Side-chain changes in an antibody Fv directed at a response regulatory domain-containing protein

The target was a response regulatory domain-containing protein with the sequence: MSQNKERPVVFVVEDGDGTRQLSCLVLESYGFTCRSAGSVEEALTLIDSDPRVDVLFSDIHFPGGLTGVDLALKTAYAPYNLPVLLTSGLAVEYVEEILPDGVAFLEKPYTPEQLLTAIRSVMAKRRVLATPGV

The starting Fv, numbered sequentially along each chain, was: VH: QVQLVQSGAEVKKPGASVKVSCKASGYTSTFYFVHWVRQAPGQGLEWMGHIMVLTGKSKYAQNFQDRVTMTRDTSISTAYMELSRLRSDDTAVYYCARSDSKSPRGHIKYWGQGTTVTVSS VL: DIVMSQSPSSLSASVGDRVTITCKSSQSLYYEGQQKNFLAWYQQKPGKSPKLLIYWADKLQSGVPDRFSGSGSGTDFTLTISSLQPEDFATYYCQQNLMKFTFGQGTKLEIK

The two are predicted to dock like this:
Amino acid sequence: MSQNKERPVVFVVEDGDGTRQLSCLVLESYGFTCRSAGSVEEALTLIDSDPRVDVLFSDIHFPGGLTGVDLALKTAYAPYNLPVLLTSGLAVEYVEEILPDGVAFLEKPYTPEQLLTAIRSVMAKRRVLATPGV
Amino acid sequence: QVQLVQSGAEVKKPGASVKVSCKASGYTSTFYFVHWVRQAPGQGLEWMGHIMVLTGKSKYAQNFQDRVTMTRDTSISTAYMELSRLRSDDTAVYYCARSDSKSPRGHIKYWGQGTTVTVSS
Amino acid sequence: DIVMSQSPSSLSASVGDRVTITCKSSQSLYYEGQQKNFLAWYQQKPGKSPKLLIYWADKLQSGVPDRFSGSGSGTDFTLTISSLQPEDFATYYCQQNLMKFTFGQGTKLEIK
């Protein structure tokens, strides 16, 4: 449950412009404010400049660059302590090994209702996470 | 162009531990799995387990579960396999290996040169 | 764990022969989510690291001669060398990569 009386902010990280816009429209129809980025690098820059994020929702794979798992490792633990939901439809058969501890996963394809349920579940969880094994 | 270079041969006594290293070159991503496979003299290939380099999480074959530890240091692109409580039948060549694929089910394509570990009294 | 059984354990053949090696798994290797069989074949020459020949049961790895082919689905798989060459003397392994990878025990191919 968000502790904020204002609309919870979901930050969407998705490289496809159309898919990103659609996700934001869906989330906004469910009462969220959407912020977004087209890459992990852009997302980190935007979050650092404006930390008003209640949930981070990201694809795992992007062309070149950092992955959504890199993003989760940076943001799910101190000092950010963000609730993170990752999503993928390709080649994620052993989610246990790929997914950082305490990070949630939503398999593609999903319905708008499944997305909403996953977002609310991630927000409701406590955010005390162990530091990943380095 | 992916290349895996392993540490040198080791001679150990029963009861000791061995730690084999596997340095990767030819790529910059950390989103991949490193597998460890051994081969005793005159015997077949035996998968020991794998580690997902980015997260540091691993999964082991059942018969190694209580003796093997797989770790990595992403700052030097190196994976490690440590086998404890060595016995003479652990004498083998130990390979590190990886796939082209980011999937944990990706087929193994690239192999290190192998590290001979000899366990004798 | 998924058990892999190869047959035969060893095989003698002449250059030019057609050679067939079989591999059976204790569970189906067909994964419907990707519509693929998670079975690979490797070649290993003495003193060398293994080399990938076939993946997804029937896909030829780049740089591997087309005299090598793979077939099968589910639990039964075959590696075929259509016309054996002198450089094909090696040990061949099947390997499942569906769950906690396992190898067959190997098939040693020797020239007569």

All structures and outcomes described here were computed predictions, and none was tested by experiment.

(1) The first variant changed heavy serine 101 to valine and light glycine 33 to asparagine, and predicted binding was improved. Neither original residue had made a lasting contact. In CDR-H3, Val101 settled against target Leu90 and Ile98, a natural match of nonpolar side chains, while Asn33 in CDR-L1 formed a hydrogen bond with target Glu107. Light Tyr31 and Gln34 also gained contacts, although heavy Pro104 lost its packing against target Tyr94. The contributions of the two changes could not be separated, and both were carried forward.

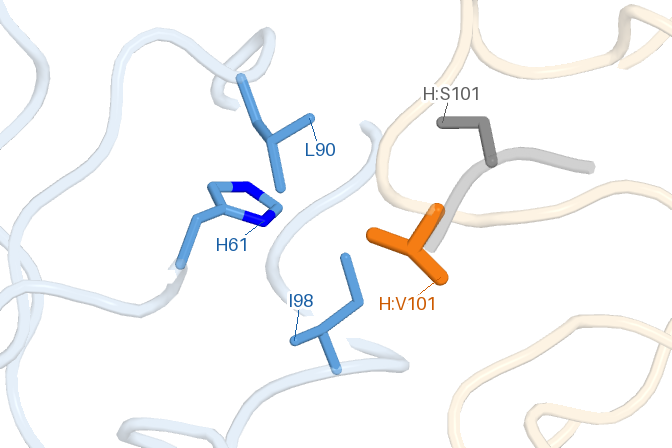
Heavy serine 101 to valine, with the old binder laid onto the new pose, showing the old side chain in gray, the new one in orange and target His61, Leu90 and Ile98 in blue. Throughout, dashed lines are the polar contacts of just the one model drawn; only those that persist from model to model count as bonds in the text.

(2) Changing heavy lysine 57 to tyrosine, light tyrosine 31 to histidine and light leucine 98 to isoleucine greatly reduced predicted binding. No reliable complex emerged, leaving only the old contacts to interpret. Heavy Lys57 had formed a salt bridge with target Asp101, which a neutral tyrosine could not reproduce, and light Tyr31 had hydrogen-bonded to target Glu107. Either loss may have mattered, whereas light Leu98 had only grazed target Glu93.

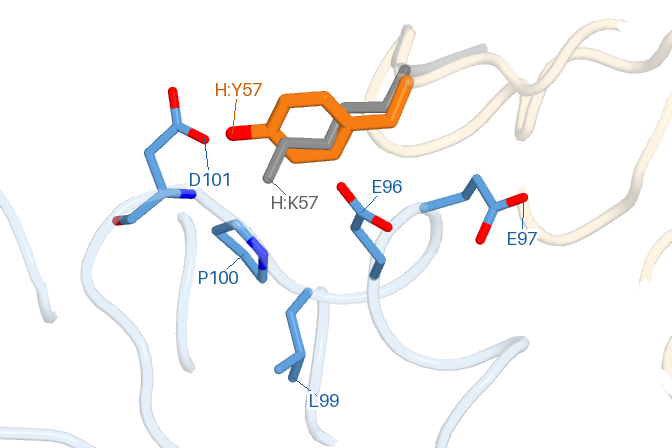
Heavy lysine 57 to tyrosine, laid onto the earlier design's pose, near target Glu97, Leu99 and Asp101.

(3) A single change, heavy methionine 52 to leucine, came out far behind the running best in the prediction. This CDR-H2 methionine had rested against target Glu97, and with leucine the Fv could not be placed with confidence. Since both residues are hydrophobic, shape was the likelier cause: a branched side chain may not have fitted where the flexible, unbranched one did.

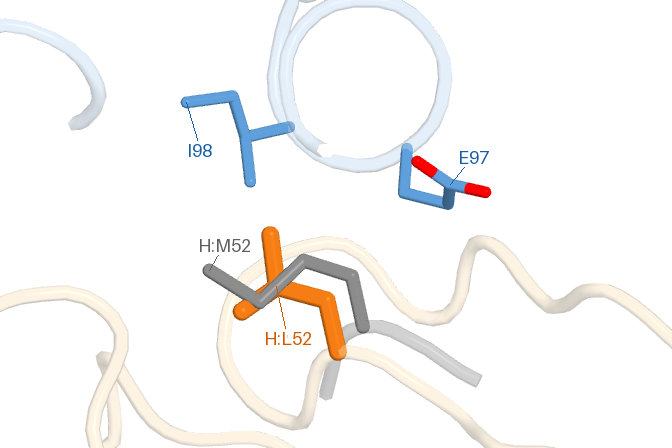
Heavy methionine 52 to leucine beside target Glu97 and Ile98.

(4) With heavy lysine 102 changed to leucine and light tyrosine 31 to valine, the design was far inferior by the score. Its position on the target was left uncertain. Heavy Lys102 had only brushed target His61, but light Tyr31 had both lain against target Ala91 and bonded to Glu107. Valine lacks the reach and the hydroxyl of tyrosine, which made that change the more plausible cause, though it was not tested alone.

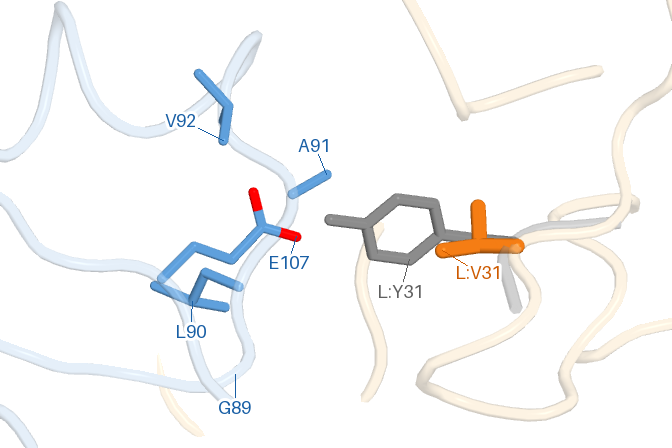
Light tyrosine 31 to valine, laid onto the earlier design's pose, near target Ala91, Val92 and Glu107.

(5) Heavy lysine 102 to asparagine, together with light lysine 100 to tryptophan, reduced predicted binding. Heavy Asn102 turned a marginal contact with target His61 into a hydrogen bond, and light Trp100 just reached target Glu97, where the lysine had had no regular partner. These contacts did not explain the decline, and the running best stood.

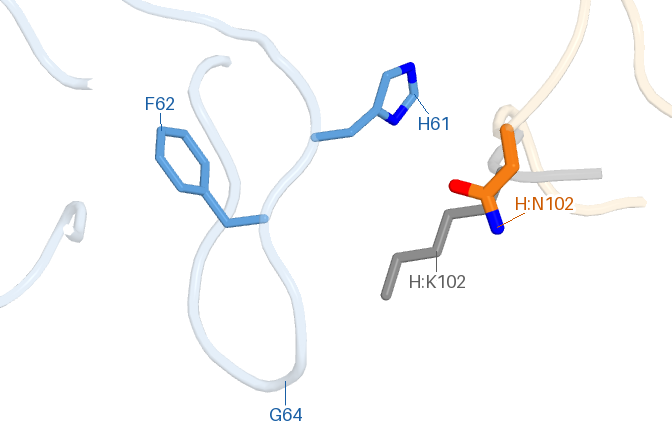
Heavy lysine 102 to asparagine near target His61, Phe62 and Gly64.

(6) The next variant combined heavy threonine 55 to isoleucine, heavy valine 101 to proline and light lysine 100 to tyrosine, and it fell far behind in the prediction. It gave no dependable binding mode. Heavy Thr55 had hydrogen-bonded to the backbone of target Glu97, something an isoleucine side chain cannot do. Proline may also have bent CDR-H3 away from target Leu90 and Ile98, while light Lys100 had had no stable contact to lose.

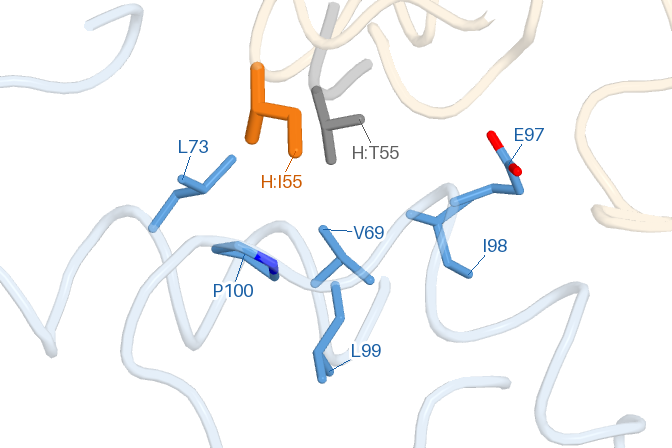
Heavy threonine 55 to isoleucine among target Val69, Leu73, Glu97 and Ile98.

(7) When heavy phenylalanine 33 was changed to leucine, heavy arginine 105 to phenylalanine and light asparagine 97 to tyrosine, predicted binding was sharply reduced. Heavy Phe33 had covered target Glu97 and Ile98, and the other two residues had met target Tyr94, light Asn97 only faintly. Lost packing or crowding by two new rings could have been responsible, but there was no trustworthy complex to distinguish these explanations.

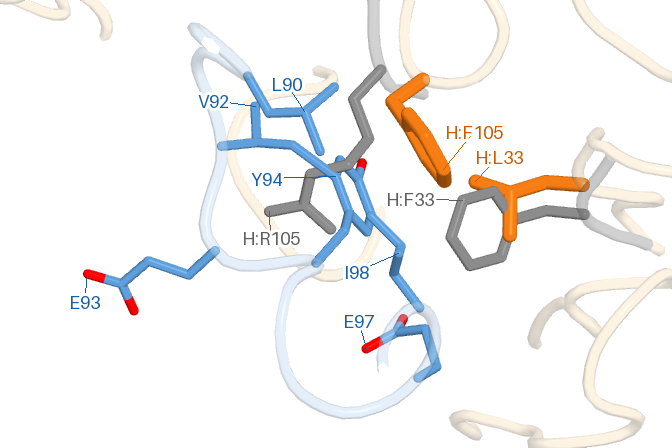
Heavy arginine 105 to phenylalanine and heavy phenylalanine 33 to leucine around target Tyr94, Glu97 and Ile98.

(8) A variant carrying heavy leucine 54 to lysine, heavy arginine 105 to aspartate and light methionine 99 to lysine came out ahead in the prediction. Heavy Leu54 had packed against target Val69, Asp70 and Leu73; the lysine kept the Leu73 contact and paired its charge with Asp70. Light Lys99 engaged target Glu93 more fully than methionine had, possibly suiting this acidic stretch. Heavy Asp105 gave up the arginine's contact with target Tyr94, and heavy His50 lost its hydrogen bond to target Glu97. All three changes entered the running best.

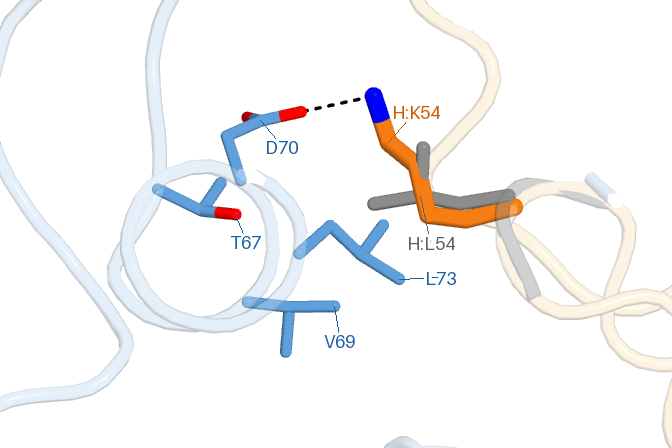
Heavy leucine 54 to lysine facing target Val69, Asp70 and Leu73.

(9) Returning heavy lysine 54 to leucine left predicted binding essentially unchanged. The salt bridge to target Asp70 gave way to packing against Val69, and light Tyr31 and Asn97 each gained a hydrogen bond. This partly acidic, partly nonpolar patch apparently accepted either chemistry, suggesting that the preceding gain owed more to one or both of the other changes. Lysine was retained.

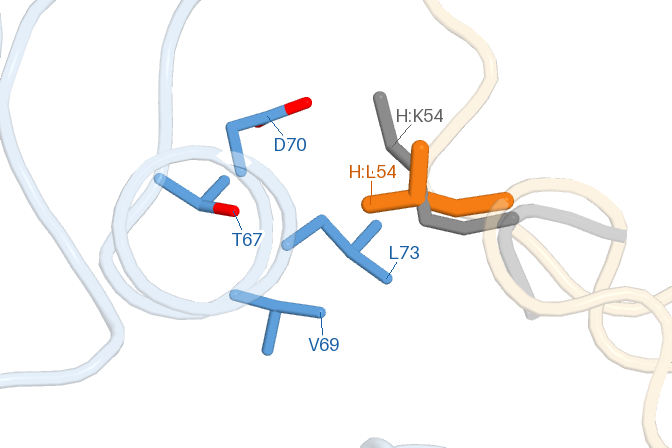
Heavy lysine 54 to leucine facing target Val69, Asp70 and Leu73.

(10) Two changes in CDR-L3, light leucine 98 to isoleucine and light lysine 100 to serine, came out about level with the running best in the prediction. Both original residues had merely skimmed target Glu93; isoleucine still did, and serine had no consistent contact. Heavy Lys59 lost its salt bridges to target Glu96 and Glu97, while heavy His50 regained its bond to the latter, perhaps in compensation. Neither change was kept.

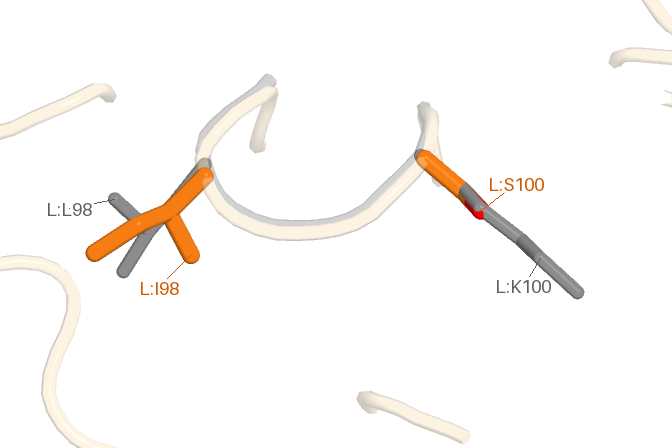
Light lysine 100 to serine and light leucine 98 to isoleucine, with no target residue close enough to be drawn.

(11) Changing heavy histidine 50 to tyrosine and heavy serine 103 to glycine gave a design that was inferior by the score. Tyrosine kept the packing against target Glu97 and added a hydrogen bond, while glycine lost the serine's slight contact with target Leu90. Heavy Val101 also reached target His61. The contacts offered no clear reason for the result, although glycine may have made CDR-H3 too flexible.

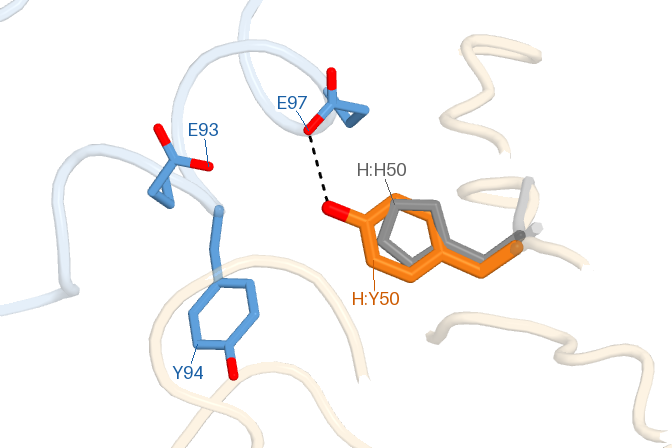
Heavy histidine 50 to tyrosine near target Glu93, Tyr94 and Glu97.

(12) Heavy threonine 55 to glycine, made alone, greatly reduced predicted binding. Both the hydrogen bond to the backbone of target Glu97 and the packing against Ile98 disappeared, and neighbouring heavy Lys54 came away from target Leu73. New hydrogen bonds from light Tyr31 and Gln34 did not make up the difference. Threonine probably suited this site by offering a hydroxyl and a methyl group on one compact side chain.

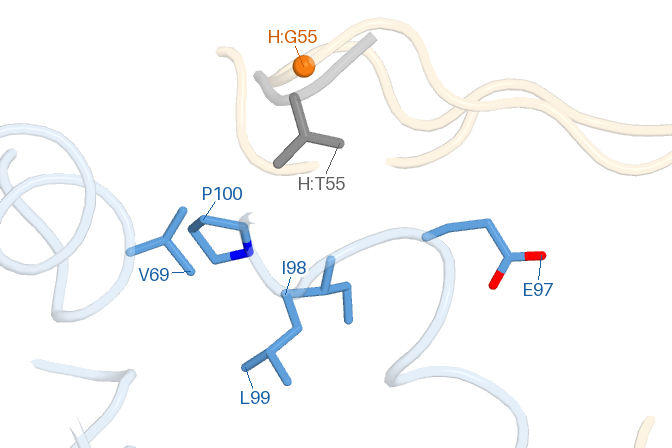
Heavy threonine 55 to glycine beside target Glu97, Ile98 and Leu99.

(13) With light asparagine 33 changed to serine, the design was roughly equivalent by the score. Serine preserved the hydrogen bond to target Glu107, and light Tyr31 and Asn97 picked up bonds to the backbone of target Val92 and to Tyr94, respectively. Either small polar donor seemed adequate here, and the running best kept asparagine.

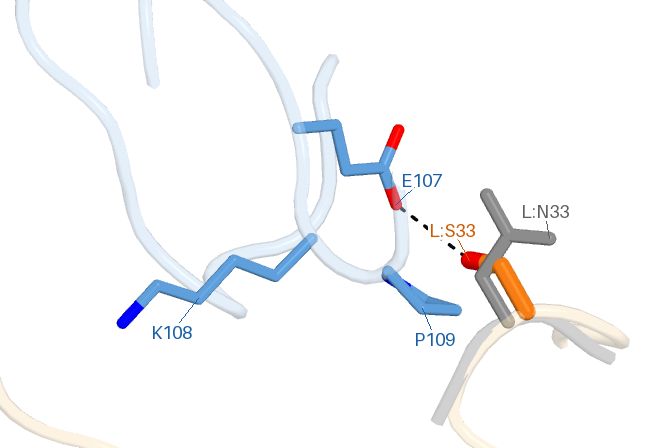
Light asparagine 33 to serine near target Glu107, Lys108 and Pro109.

(14) The combination of heavy phenylalanine 33 to arginine, light asparagine 97 to phenylalanine and light lysine 99 to asparagine came out behind in the prediction. Arginine replaced packing against target Glu97 and Ile98 with a salt bridge to Glu97 and a hydrogen bond to the Tyr94 backbone. Light Phe97 bonded through its own backbone to target Tyr94, and light Asn99 stayed against target Glu93. The added polar contacts may not have repaid the loss of aromatic packing, though no single change could be blamed.

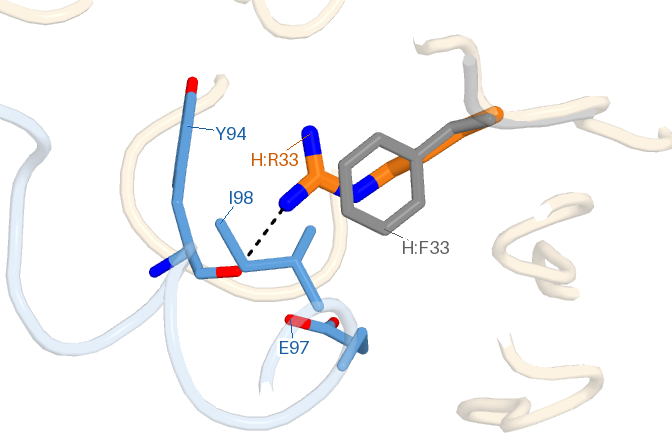
Heavy phenylalanine 33 to arginine among target Tyr94, Glu97 and Ile98.

(15) Changing heavy glycine 106 to valine improved predicted binding. Glycine had scarcely reached target Tyr94, whereas valine supplied a nonpolar side chain to pack against it. Elsewhere in CDR-H3, Ser103 gained a hydrogen bond to target Ser88 and contact with Gly89, and heavy Pro104 formed a backbone-to-backbone bond with target Ala91. Valine may therefore have both filled a gap and steadied the loop. This variant became the running best.

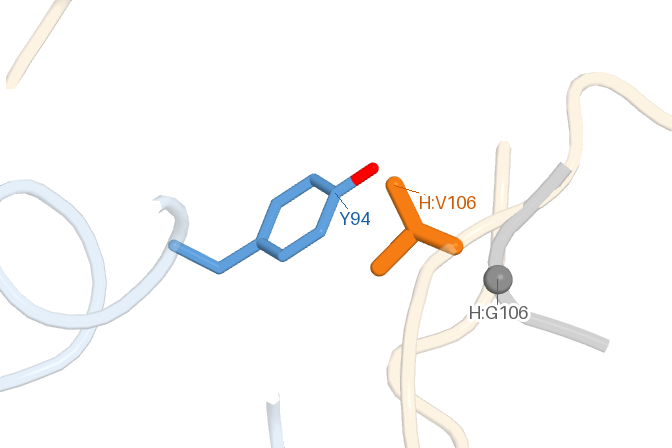
Heavy glycine 106 to valine beside target Tyr94.

(16) A variant with heavy threonine 55 changed to tyrosine, light tyrosine 31 to isoleucine and light lysine 99 to asparagine was far inferior by the score. No convincing complex was obtained. Tyrosine was probably too large for the threonine's place beside target Glu97 and Ile98, and an isoleucine side chain could not supply hydrogen bonds where light Tyr31 had engaged target Val92 and Glu107. Light Lys99 had by then made only slight contact with target Glu93. The individual effects remained unresolved.

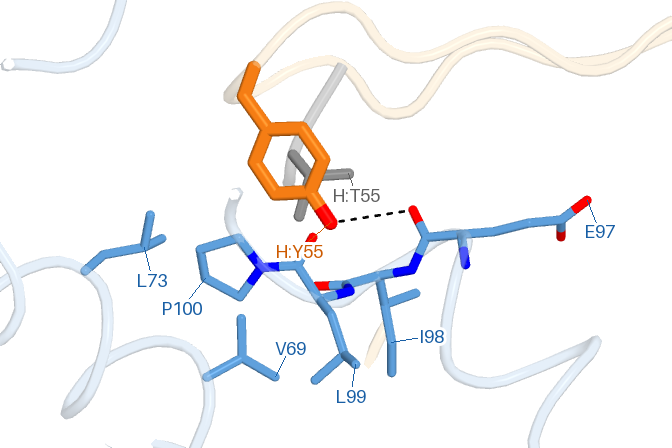
Heavy threonine 55 to tyrosine among target Val69, Leu73, Glu97 and Ile98.

The best design overall was variant 15, which came out far ahead of the start in the prediction and had a confidently modelled interface. It differed from the start by heavy Lys54, Val101, Asp105 and Val106 and light Asn33 and Lys99.

Its sequence was: VH: QVQLVQSGAEVKKPGASVKVSCKASGYTSTFYFVHWVRQAPGQGLEWMGHIMVKTGKSKYAQNFQDRVTMTRDTSISTAYMELSRLRSDDTAVYYCARSDVKSPDVHIKYWGQGTTVTVSS VL: DIVMSQSPSSLSASVGDRVTITCKSSQSLYYENQQKNFLAWYQQKPGKSPKLLIYWADKLQSGVPDRFSGSGSGTDFTLTISSLQPEDFATYYCQQNLKKFTFGQGTKLEIK

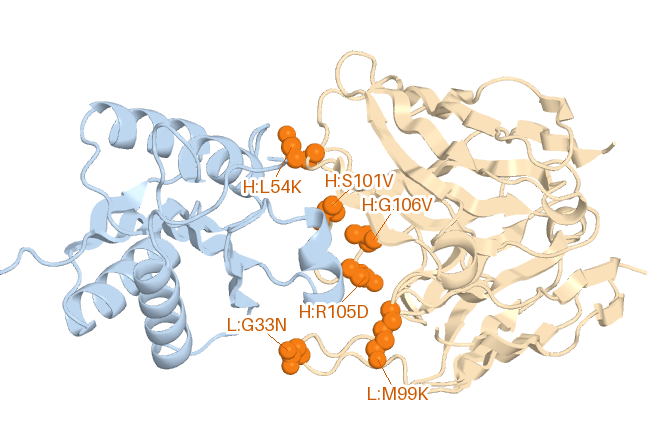
The whole final complex, with the target in pale blue, the binder in pale orange and the side chains that differ from the start as orange spheres.

The predictions favored a binder that enclosed target Glu97 and Ile98 with closely fitting heavy-chain residues. Single changes gave the clearest support for flexible Met52 and compact, hydrogen-bonding Thr55. Contacts and combined changes also pointed to aromatic heavy Phe33, nonpolar heavy Val101, and heavy Lys57 and Lys59 opposite target Asp101 and Glu97. At target Tyr94, a small hydrophobic side chain at heavy position 106 was preferred to glycine. The light chain held the region around target Ala91 and Glu107 through Tyr31 and a small hydrogen-bond donor, asparagine or serine, at position 33. Heavy position 54 accepted either lysine or leucine.

The predictions argued against leucine at heavy position 52 and glycine at heavy position 55. Every variant that otherwise replaced heavy Thr55, or replaced heavy Phe33, heavy Lys57 or light Tyr31, also fell behind, although always in the company of other changes. Extra hydrogen bonds or salt bridges did not ensure better predicted binding, and the favored designs added contacts while leaving the packing around target Glu97 and Ile98 in place.